# Side-chain substitutions in a minibinder against a Bifidobacterium toxin

The target is a toxin from an unclassified Bifidobacterium.

Target sequence: MFARRNYGGAGEPPPDEGIMWYNIKLFPLNSAMKHGVSKEDMCHVARHPRVIMTLREEPRKELYLGFDTVGRPLEVIVDDMPPGKAIIHAMPMRKKYVPYLRGGQQ

Starting binder sequence: MKKLSKKEILELIIKYIKNYFKRNLDDVKEERKEIIKESGDEKEADQIKKELKEIYEEYMKKYRELLKKAE

Predicted structure:
């Protein structure tokens, strides 16, 4: 599992094509609210992740680490599904992932 | 450089979407298995499978309607 910084300024975003896809359609699932995270908050993290880790390459499945609108750390699992991304899981960030927020520089 | 006709472009798009839809349905089945393996929660896995499947089916229907209407 490799962590990468989505906004780290490391200059490793996808080509300019990725910038054109900045407003990707999100499909927050009802089942993803199981742990009390609203669709608004999980979508906020999906649009503003601090760290993205690849869980599976094909089909692409990623773990997004970030903060909700009030600063709570969340973990969000995102599946690729054309024409966008499905949010299939969201919960308060587990302790094992907290270090990634500080050490996401690689 | 060759230029494809409008009809040829539409046929390629439809073929791509059909193949992608079929692959995604297979992936949804594997996704259910992985969720059960990790969480042990079959109800959650079934619900996620159901929701992903519904999105793909609704999207394919809408996309075919848009293609017919636009071209």
């Amino acid at each position: 599992m490799f962590a990468r910084r989505n906004y780290g300024g490391a200059g490793e975003p996808p080509p300019d094509e990725g910038i054109m896809w900045y407003n990707i359609k999100l499909f927050p699932l009802n089942s993803a609210m199981k742990h009390g995270v609203s669709k608004e908050d999980m979508c906020h993290v999906a649009r503003h992740p601090r760290v993205i880790m690849t869980l599976r390459e094909e089909p692409r499945k990623e773990l997004y680490l970030g903060f909700d609108t009030v600063g709570r750390p969340l973990e969000v699992i995102v599946d690729d599904m054309p024409p966008g991304k499905a949010i299939i899981h969201a919960m308060p960030m587990r302790k094992k992932y907290v270090p990634y927020l500080r050490g996401g520089q690689q | 450089m060759k230029k494809l006709s409008k009809k040829e472009i539409l046929e390629l798009i439809i073929k791509y979407i059909k193949n992608y839809f079929k692959r995604n349905l297979d992936d949804v089945k594997e996704e259910r298995k992985e969720i059960i393996k990790e969480s042990g929660d079959e109800k959650e896995a079934d619900q996620i499978k159901k929701e992903l499947k519904e999105i793909y089916e609704e999207y394919m229907k809408k996309y075919r309607e848009l293609l017919k209407k636009a071209e």

Every structure and every effect on binding described here is computed, not measured.

## Step 1: Asp41 to Glu

Asp41, in the loop between the binder's two helices, forms a salt bridge with target Lys34. There is reason to expect that changing it to Glu makes binding neither stronger nor weaker. The starting design remains the parent, the best design so far and the basis for the next substitution.

Glu41 only grazes target Lys34, while binder Asp27 gains a contact with target Arg56. The two changes may offset each other, or the loop's salt bridge may contribute little.

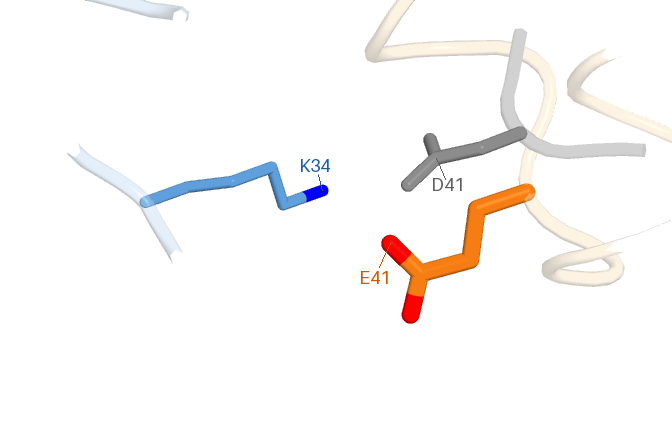
Asp41 to Glu beside target Lys34, with the old side chain gray, the new one orange and the target's residues blue. Here and below, any dashes link polar atoms that lie close in one sampled model; the text goes by what most predictions agree on, which may be fewer bonds.

## Step 2: Ile48 to Trp

Ile48, on binder helix 2, rests against target Leu29 and Ile88. The Trp variant, modelled in complex with the target, is seemingly a weaker binder, and the parent is kept.

The variant cannot be placed reliably, so its contacts are unknown. The indole ring is plausibly too bulky for the space beside these two aliphatic side chains.

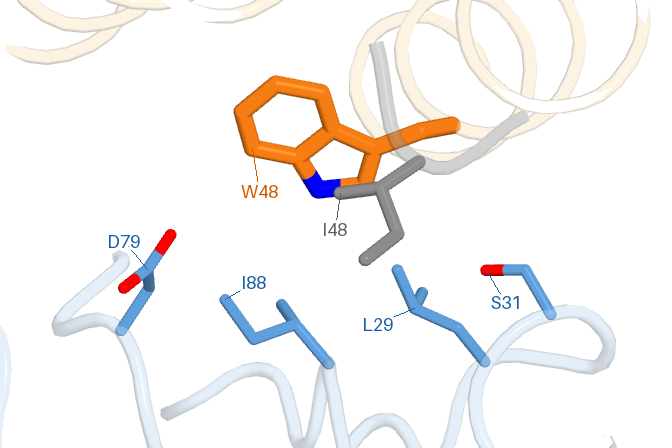
Ile48 to Trp, with target Leu29, Ser31, Asp79 and Ile88.

## Step 3: Tyr20 to Leu and Glu51 to Tyr

Tyr20, on binder helix 1, lies against target Pro82. Glu51, on helix 2, touches target Leu29 and Asn30 and hydrogen-bonds to the backbone of Asn30 and Ser31 and to the Ser31 side chain. The prediction for this pair of substitutions reads as a probable large loss in affinity, and neither is retained.

No dependable binding arrangement emerges. Losing the carboxylate's hydrogen bonds is a likely cause, although this step cannot separate that from losing the ring at binder position 20.

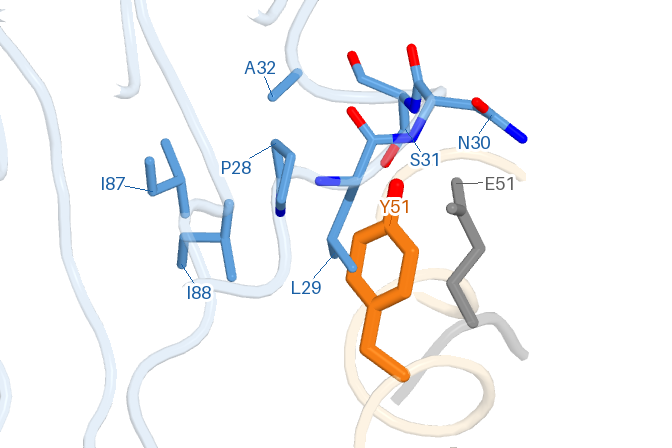
Glu51 to Tyr, laid onto the parent's pose, with target Leu29, Asn30 and Ser31.

## Step 4: Glu31 to Asp

Glu31, on binder helix 1, forms salt bridges with target Arg56 and Lys61 and leans on that lysine, but it also lies near the like charge of target Asp79. Asp at this point in the binding region is predicted to favor binding strongly, and the variant becomes the parent.

Shorter by one methylene, Asp31 keeps both salt bridges without the close approach to target Asp79, so relief of repulsion is a likely reason. Helix 1 also gains hydrogen bonds to the target backbone, from Tyr20 to target Arg60 and from Asn24 to target Asp80, while helix 2 gives up some packing.

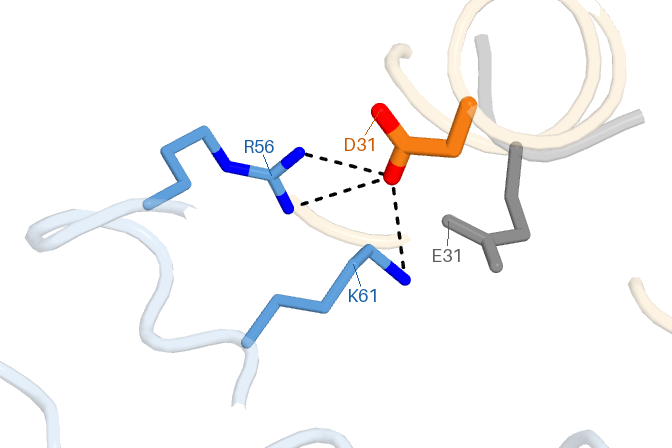
Glu31 to Asp, with the old binder laid onto the new pose, beside target Arg56 and Lys61.

## Step 5: Asp31 to Lys

In the parent, Asp31 pairs with target Arg56 and Lys61. Should Lys be adopted here, the target is expected to be held more weakly, so Asp stays.

Lys31 finds a salt bridge with target Asp79 but brings a positive charge close to both basic residues. The binder shifts, and its Tyr20 loses the hydrogen bond to target Arg60. One new ion pair apparently cannot repay turning the earlier attractions into repulsions.

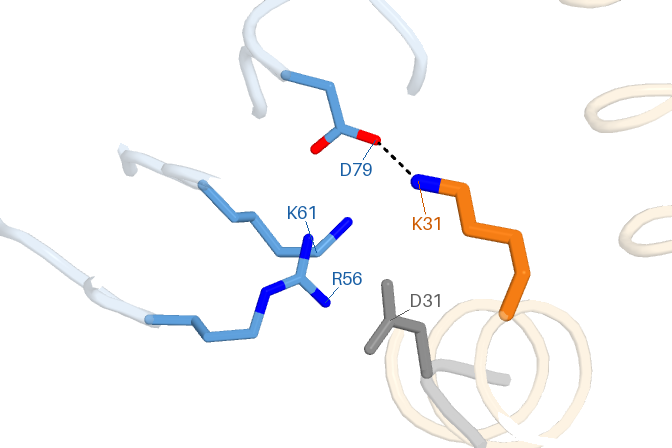
Asp31 to Lys, with the old binder laid onto the new pose, beside target Arg56, Lys61 and Asp79.

## Step 6: Leu52 to Met

Leu52, on binder helix 2, contacts target Met81. Carrying Met instead, the binder is predicted to be greatly impaired in binding relative to the parent, which is kept.

Met52 still touches target Met81, but binder Asn24 no longer does, and binder Glu58 loses its salt bridge with target Lys25 and its contact with target Phe27. The longer, more flexible chain may alter how the helices sit, though the local contacts do not explain so large an effect.

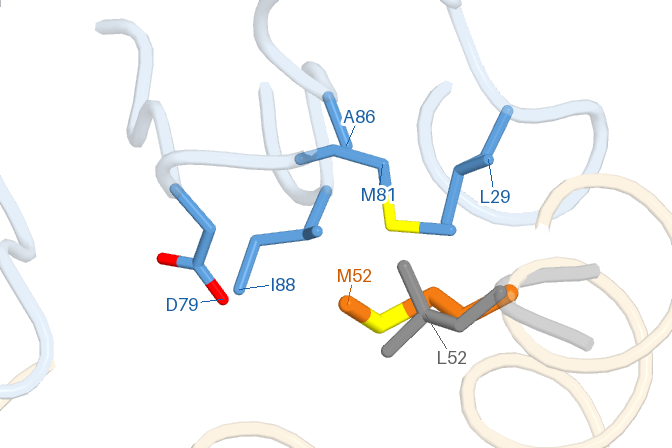
Leu52 to Met, with target Leu29, Met81, Ala86 and Ile88.

## Step 7: Phe21 to Tyr

Phe21, on binder helix 1, makes only glancing contact with target Met81. There is reason to expect that changing it to Tyr makes binding weaker, and the substitution is dropped.

Tyr21 meets target Met81 more fully, yet binder Asn24 and Glu58 lose the same contacts as in step 6. Making room for the hydroxyl may cost more elsewhere than it gains locally.

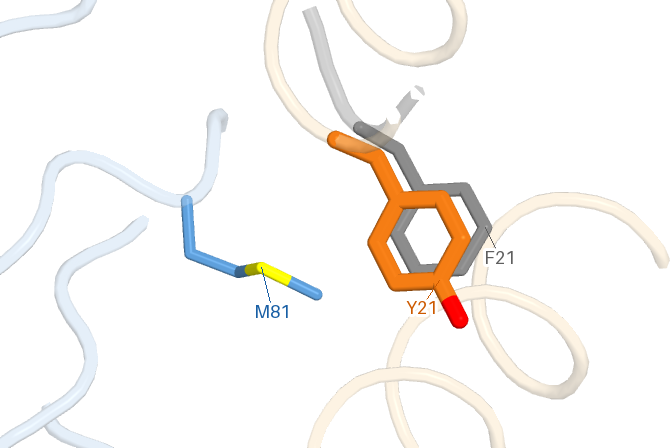
Phe21 to Tyr beside target Met81.

## Step 8: Asp31 to Gln and Glu38 to Asp

Both residues belong to binder helix 1. Asp31 bridges target Arg56 and Lys61, while Glu38 pairs with target Lys34 and hydrogen-bonds to target His35. Modelled with the target, the double variant appears to be a weaker binder, and the parent stands.

Gln31 hydrogen-bonds to target Lys61 and reaches target Ile88, but its neutral amide forms no salt bridges. Asp38 keeps the ion pair and loses the hydrogen bond. The missing charge at binder position 31 is a plausible cause, though either substitution could contribute.

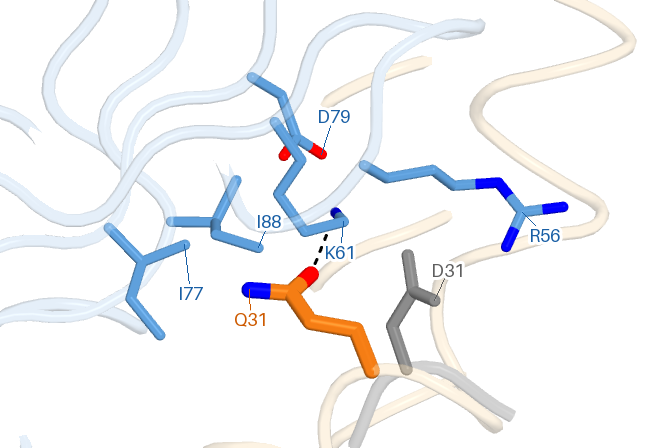
Asp31 to Gln, with target Arg56, Lys61, Asp79 and Ile88.

## Step 9: Glu51 to Phe and Leu52 to Tyr

On binder helix 2, Glu51 hydrogen-bonds to target Asn30 and Ser31, and Leu52 rests on target Met81. The computed result points to a large loss in affinity, so both original residues stay.

The position of this variant on the target is uncertain. Phe cannot replace the glutamate's hydrogen bonds, and adjacent aromatic rings may crowd the interface, but these effects cannot be separated.

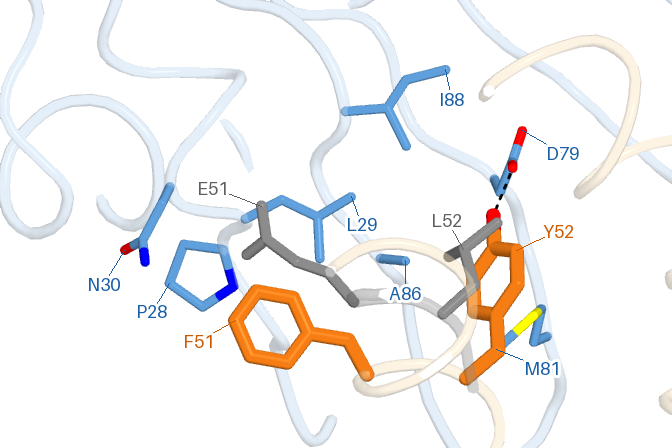
Glu51 to Phe and Leu52 to Tyr, with target Leu29, Asn30, Met81 and Ile88.

## Step 10: Asp27 to Ala

Asp27, on binder helix 1, touches target Arg56 and Pro59 and forms a salt bridge with the arginine. Ala in this part of the interface is predicted to favor binding, and it is carried forward.

Ala27 keeps only the proline contact. Elsewhere, binder Phe21 settles against target Met81 and binder Ile48 against target Leu29, while binder Asn24 and Asp31 lose some packing. The salt bridge may be dispensable because Asp31 already engages the same arginine. Alanine also suits a helix and is cheaper to desolvate beside a proline ring.

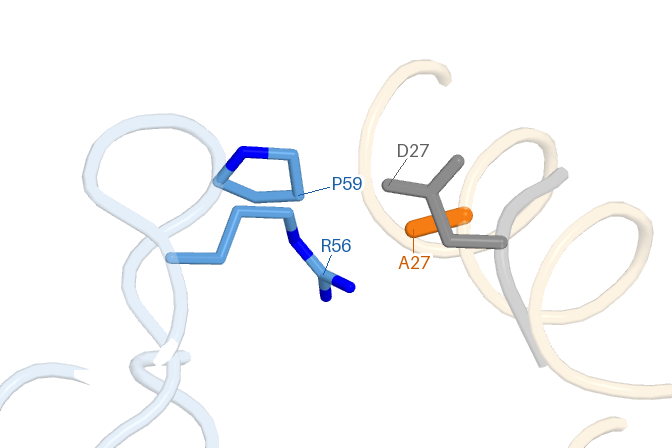
Asp27 to Ala, with target Arg56 and Pro59.

## Step 11: Ile48 to Val

Ile48, on helix 2 of the new parent, contacts target Leu29. Should Val be adopted, the target is predicted to be held more weakly, so Ile is retained.

Val48, smaller by one carbon, scarcely reaches target Leu29 and Ser31. Together with the Trp result, this suggests a hydrophobic site that is sensitive to size in both directions.

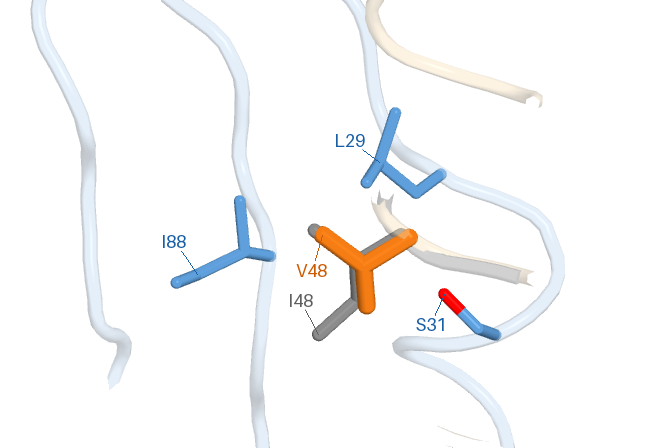
Ile48 to Val, with target Leu29, Ser31 and Ile88.

## Step 12: Tyr56 to Arg

Tyr56, on binder helix 2, just brushes target Met81. With Arg in its place, the binder's predicted binding is greatly impaired relative to the parent, and the variant is set aside.

Arg56 lies against the methionine, but binder Tyr20 and Asn24 lose their hydrogen bonds to the target backbone, and binder Asp31 comes close to target Asp79. A charge beside this nonpolar patch may disturb the seating of helix 1.

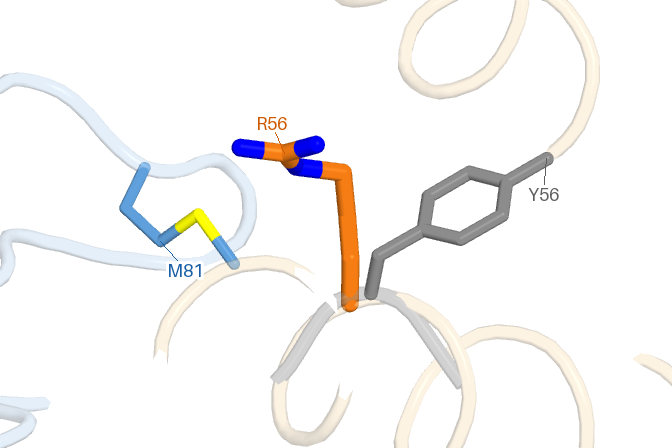
Tyr56 to Arg beside target Met81.

## Step 13: Glu51 to Leu

Binder Glu51 lies against target Leu29 and Asn30 and hydrogen-bonds to target Asn30 and Ser31. The Leu variant, modelled in the complex, is seemingly a much weaker binder, and the parent is unchanged.

No trustworthy placement is found. Since this substitution is made alone, it shows that the glutamate itself matters to the prediction. Leucine offers nonpolar surface but cannot accept hydrogen bonds from backbone amides or a serine hydroxyl, and those bonds probably anchor helix 2.

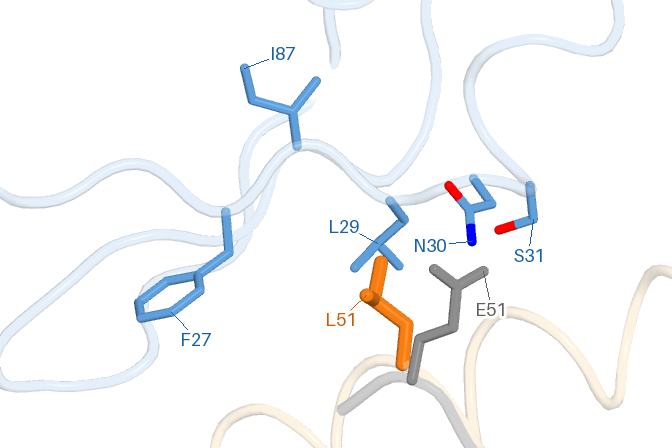
Glu51 to Leu, laid onto the parent's pose, with target Leu29, Asn30 and Ser31.

## Step 14: Glu38 to Leu and Glu71 to Gln

In the current parent, Glu38 on helix 1 only skims target Arg94, and the C-terminal Glu71 has no lasting target contact. The prediction here reads as a probable gain in affinity, and both substitutions pass into the parent.

Leu38 rests against target His89 and makes a backbone hydrogen bond with target His35, while Gln71 has no steady partner. The contacts suggest a role for the leucine, but each substitution removes a negative charge and neither is tested alone, so the gain belongs to the pair.

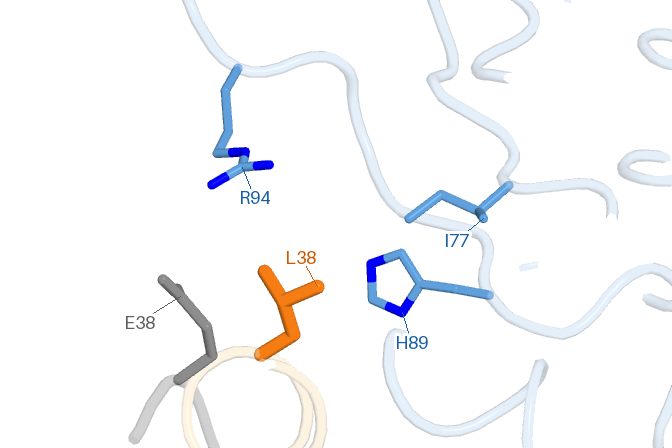
Glu38 to Leu, with target Ile77, His89 and Arg94.

## Step 15: Glu44 to Thr

Glu44, early in binder helix 2, hydrogen-bonds to target Ser31 and lies along target Lys34, with which it forms a salt bridge. Thr in this binding region is computed to favor binding, and the variant becomes the parent.

Thr44 keeps only the packing against the lysine. Binder Gln47 now hydrogen-bonds to target Lys34, and binder Ile48 regains target Ile88. The smaller residue may let its neighbors fit more closely, outweighing the lost ion pair.

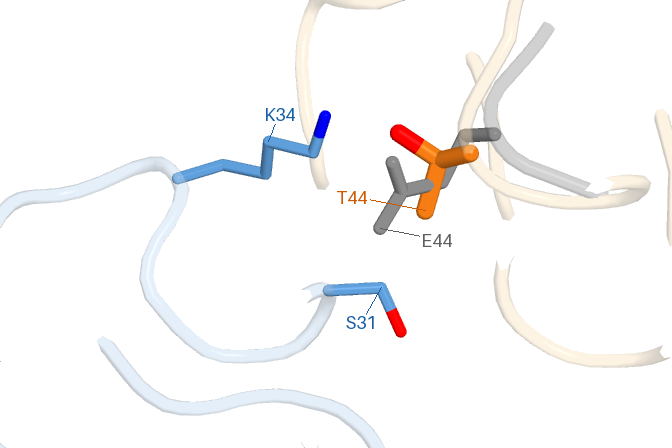
Glu44 to Thr, with target Ser31 and Lys34.

## Step 16: Ile55 to Val and Tyr56 to Ile

On binder helix 2, Ile55 contacts target Phe27 and Met81, and Tyr56 lies at the fringe of that methionine. Should both substitutions be adopted, the target is expected to be held more weakly, so neither is kept.

Val55 retains both partners and Ile56 touches target Met81. However, binder Tyr16 and Ile17 part from target Pro82 and Pro83, and binder Glu58 from target Lys25. The smaller side chains may change the packing between the helices, with either one responsible.

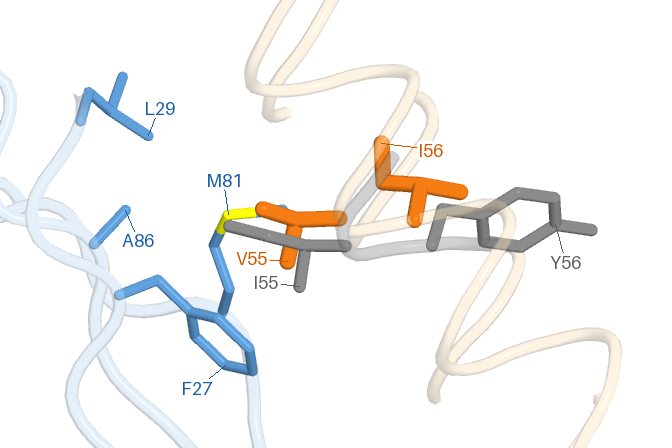
Ile55 to Val and Tyr56 to Ile, with target Phe27, Leu29, Met81 and Ala86.

## Step 17: Tyr20 to Trp and Glu51 to Lys

Binder Tyr20 sits against target Pro59, Asp80 and Pro82 and hydrogen-bonds to the backbone of target Arg60. Binder Glu51 bonds to target Asn30 and Ser31. Carrying both substitutions, the binder is predicted to be severely impaired in binding beside the parent, which stays.

The modelled arrangement is too uncertain to assign contacts. Lysine cannot act as an acceptor as glutamate does, which fits the other results at binder position 51. The effect of Trp20 alone is unknown.

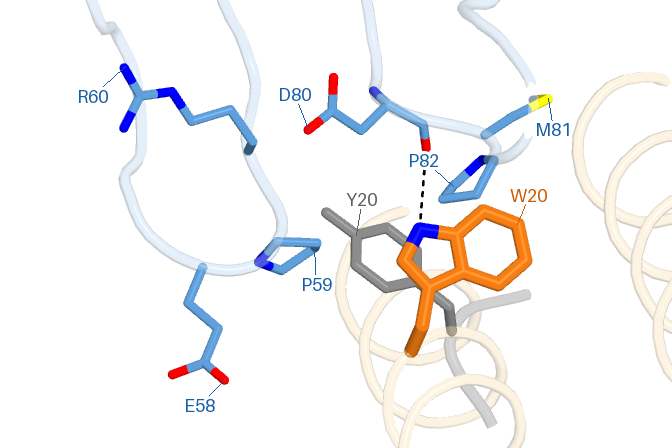
Tyr20 to Trp, with target Pro59, Arg60, Asp80 and Pro82.

## Step 18: Glu58 to Tyr

Glu58, on binder helix 2, forms a salt bridge with target Lys25. There is reason to expect that changing it to Tyr weakens binding, and Glu is retained.

Tyr58 finds no stable partner, and binder Gln47 and Tyr59 lose hydrogen bonds to target Lys34 and the Met81 backbone, respectively. The ring apparently supplies nothing to replace the ion pair.

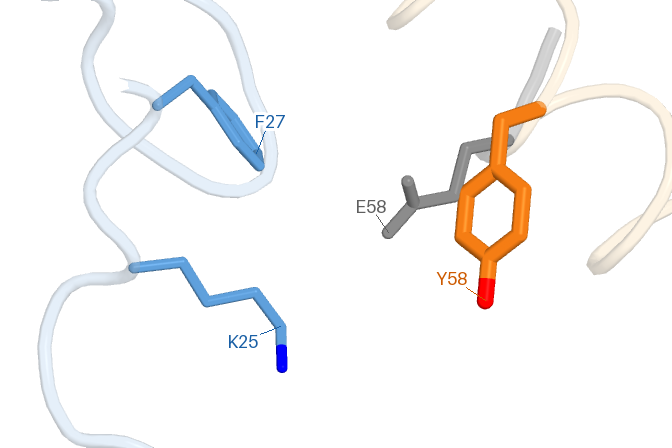
Binder Glu58 to Tyr, with target Lys25 and Phe27.

## The resulting design

The best design is that of step 15, which combines Asp27 to Ala, Glu31 to Asp, Glu38 to Leu, Glu44 to Thr and Glu71 to Gln. It is predicted to bind far better than the starting design, and its interface is modelled with confidence.

Final binder sequence: MKKLSKKEILELIIKYIKNYFKRNLDAVKEDRKEIIKLSGDEKTADQIKKELKEIYEEYMKKYRELLKKAQ

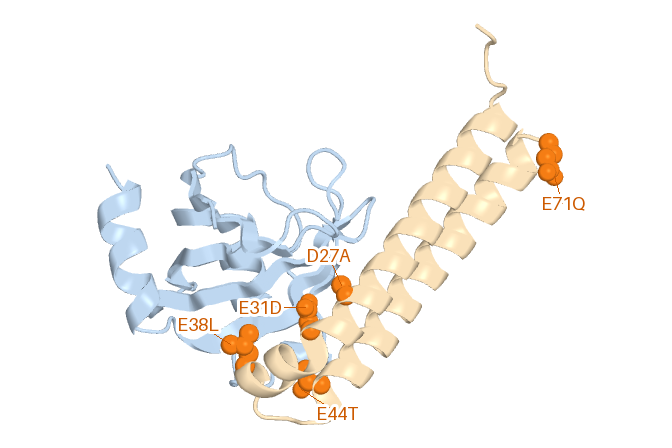
The final complex, with the target pale blue, the binder pale orange and the side chains that differ from the start as orange spheres.

## What this target wants from a binder

The predictions favor precisely placed carboxylates on the binder: Glu51 at target Asn30 and Ser31, a short Asp31 that reaches target Arg56 and Lys61 while avoiding Asp79, and Glu58 opposite target Lys25. Other salt bridges appear expendable, since small neutral residues are preferred at binder positions 27 (Ala) and 44 (Thr). The binder's Leu38 and Gln71 are supported only as a pair.

For nonpolar contact, they favor a medium-sized Ile48 against target Leu29 and Ile88, and retaining Phe21, Leu52 and Tyr56 around target Met81. In the final model, binder Ile55 and Tyr59 cover target Phe27 and Met81, while binder Tyr20, Asn24 and Tyr59 hydrogen-bond to the target backbone, although none of these is tested alone.

The predictions disfavor replacing binder Glu51, placing a positive charge at position 31 or 56, and making position 48 smaller or much larger. They also disfavor extra contact with target Met81 when it comes at the cost of hydrogen bonds or salt bridges elsewhere.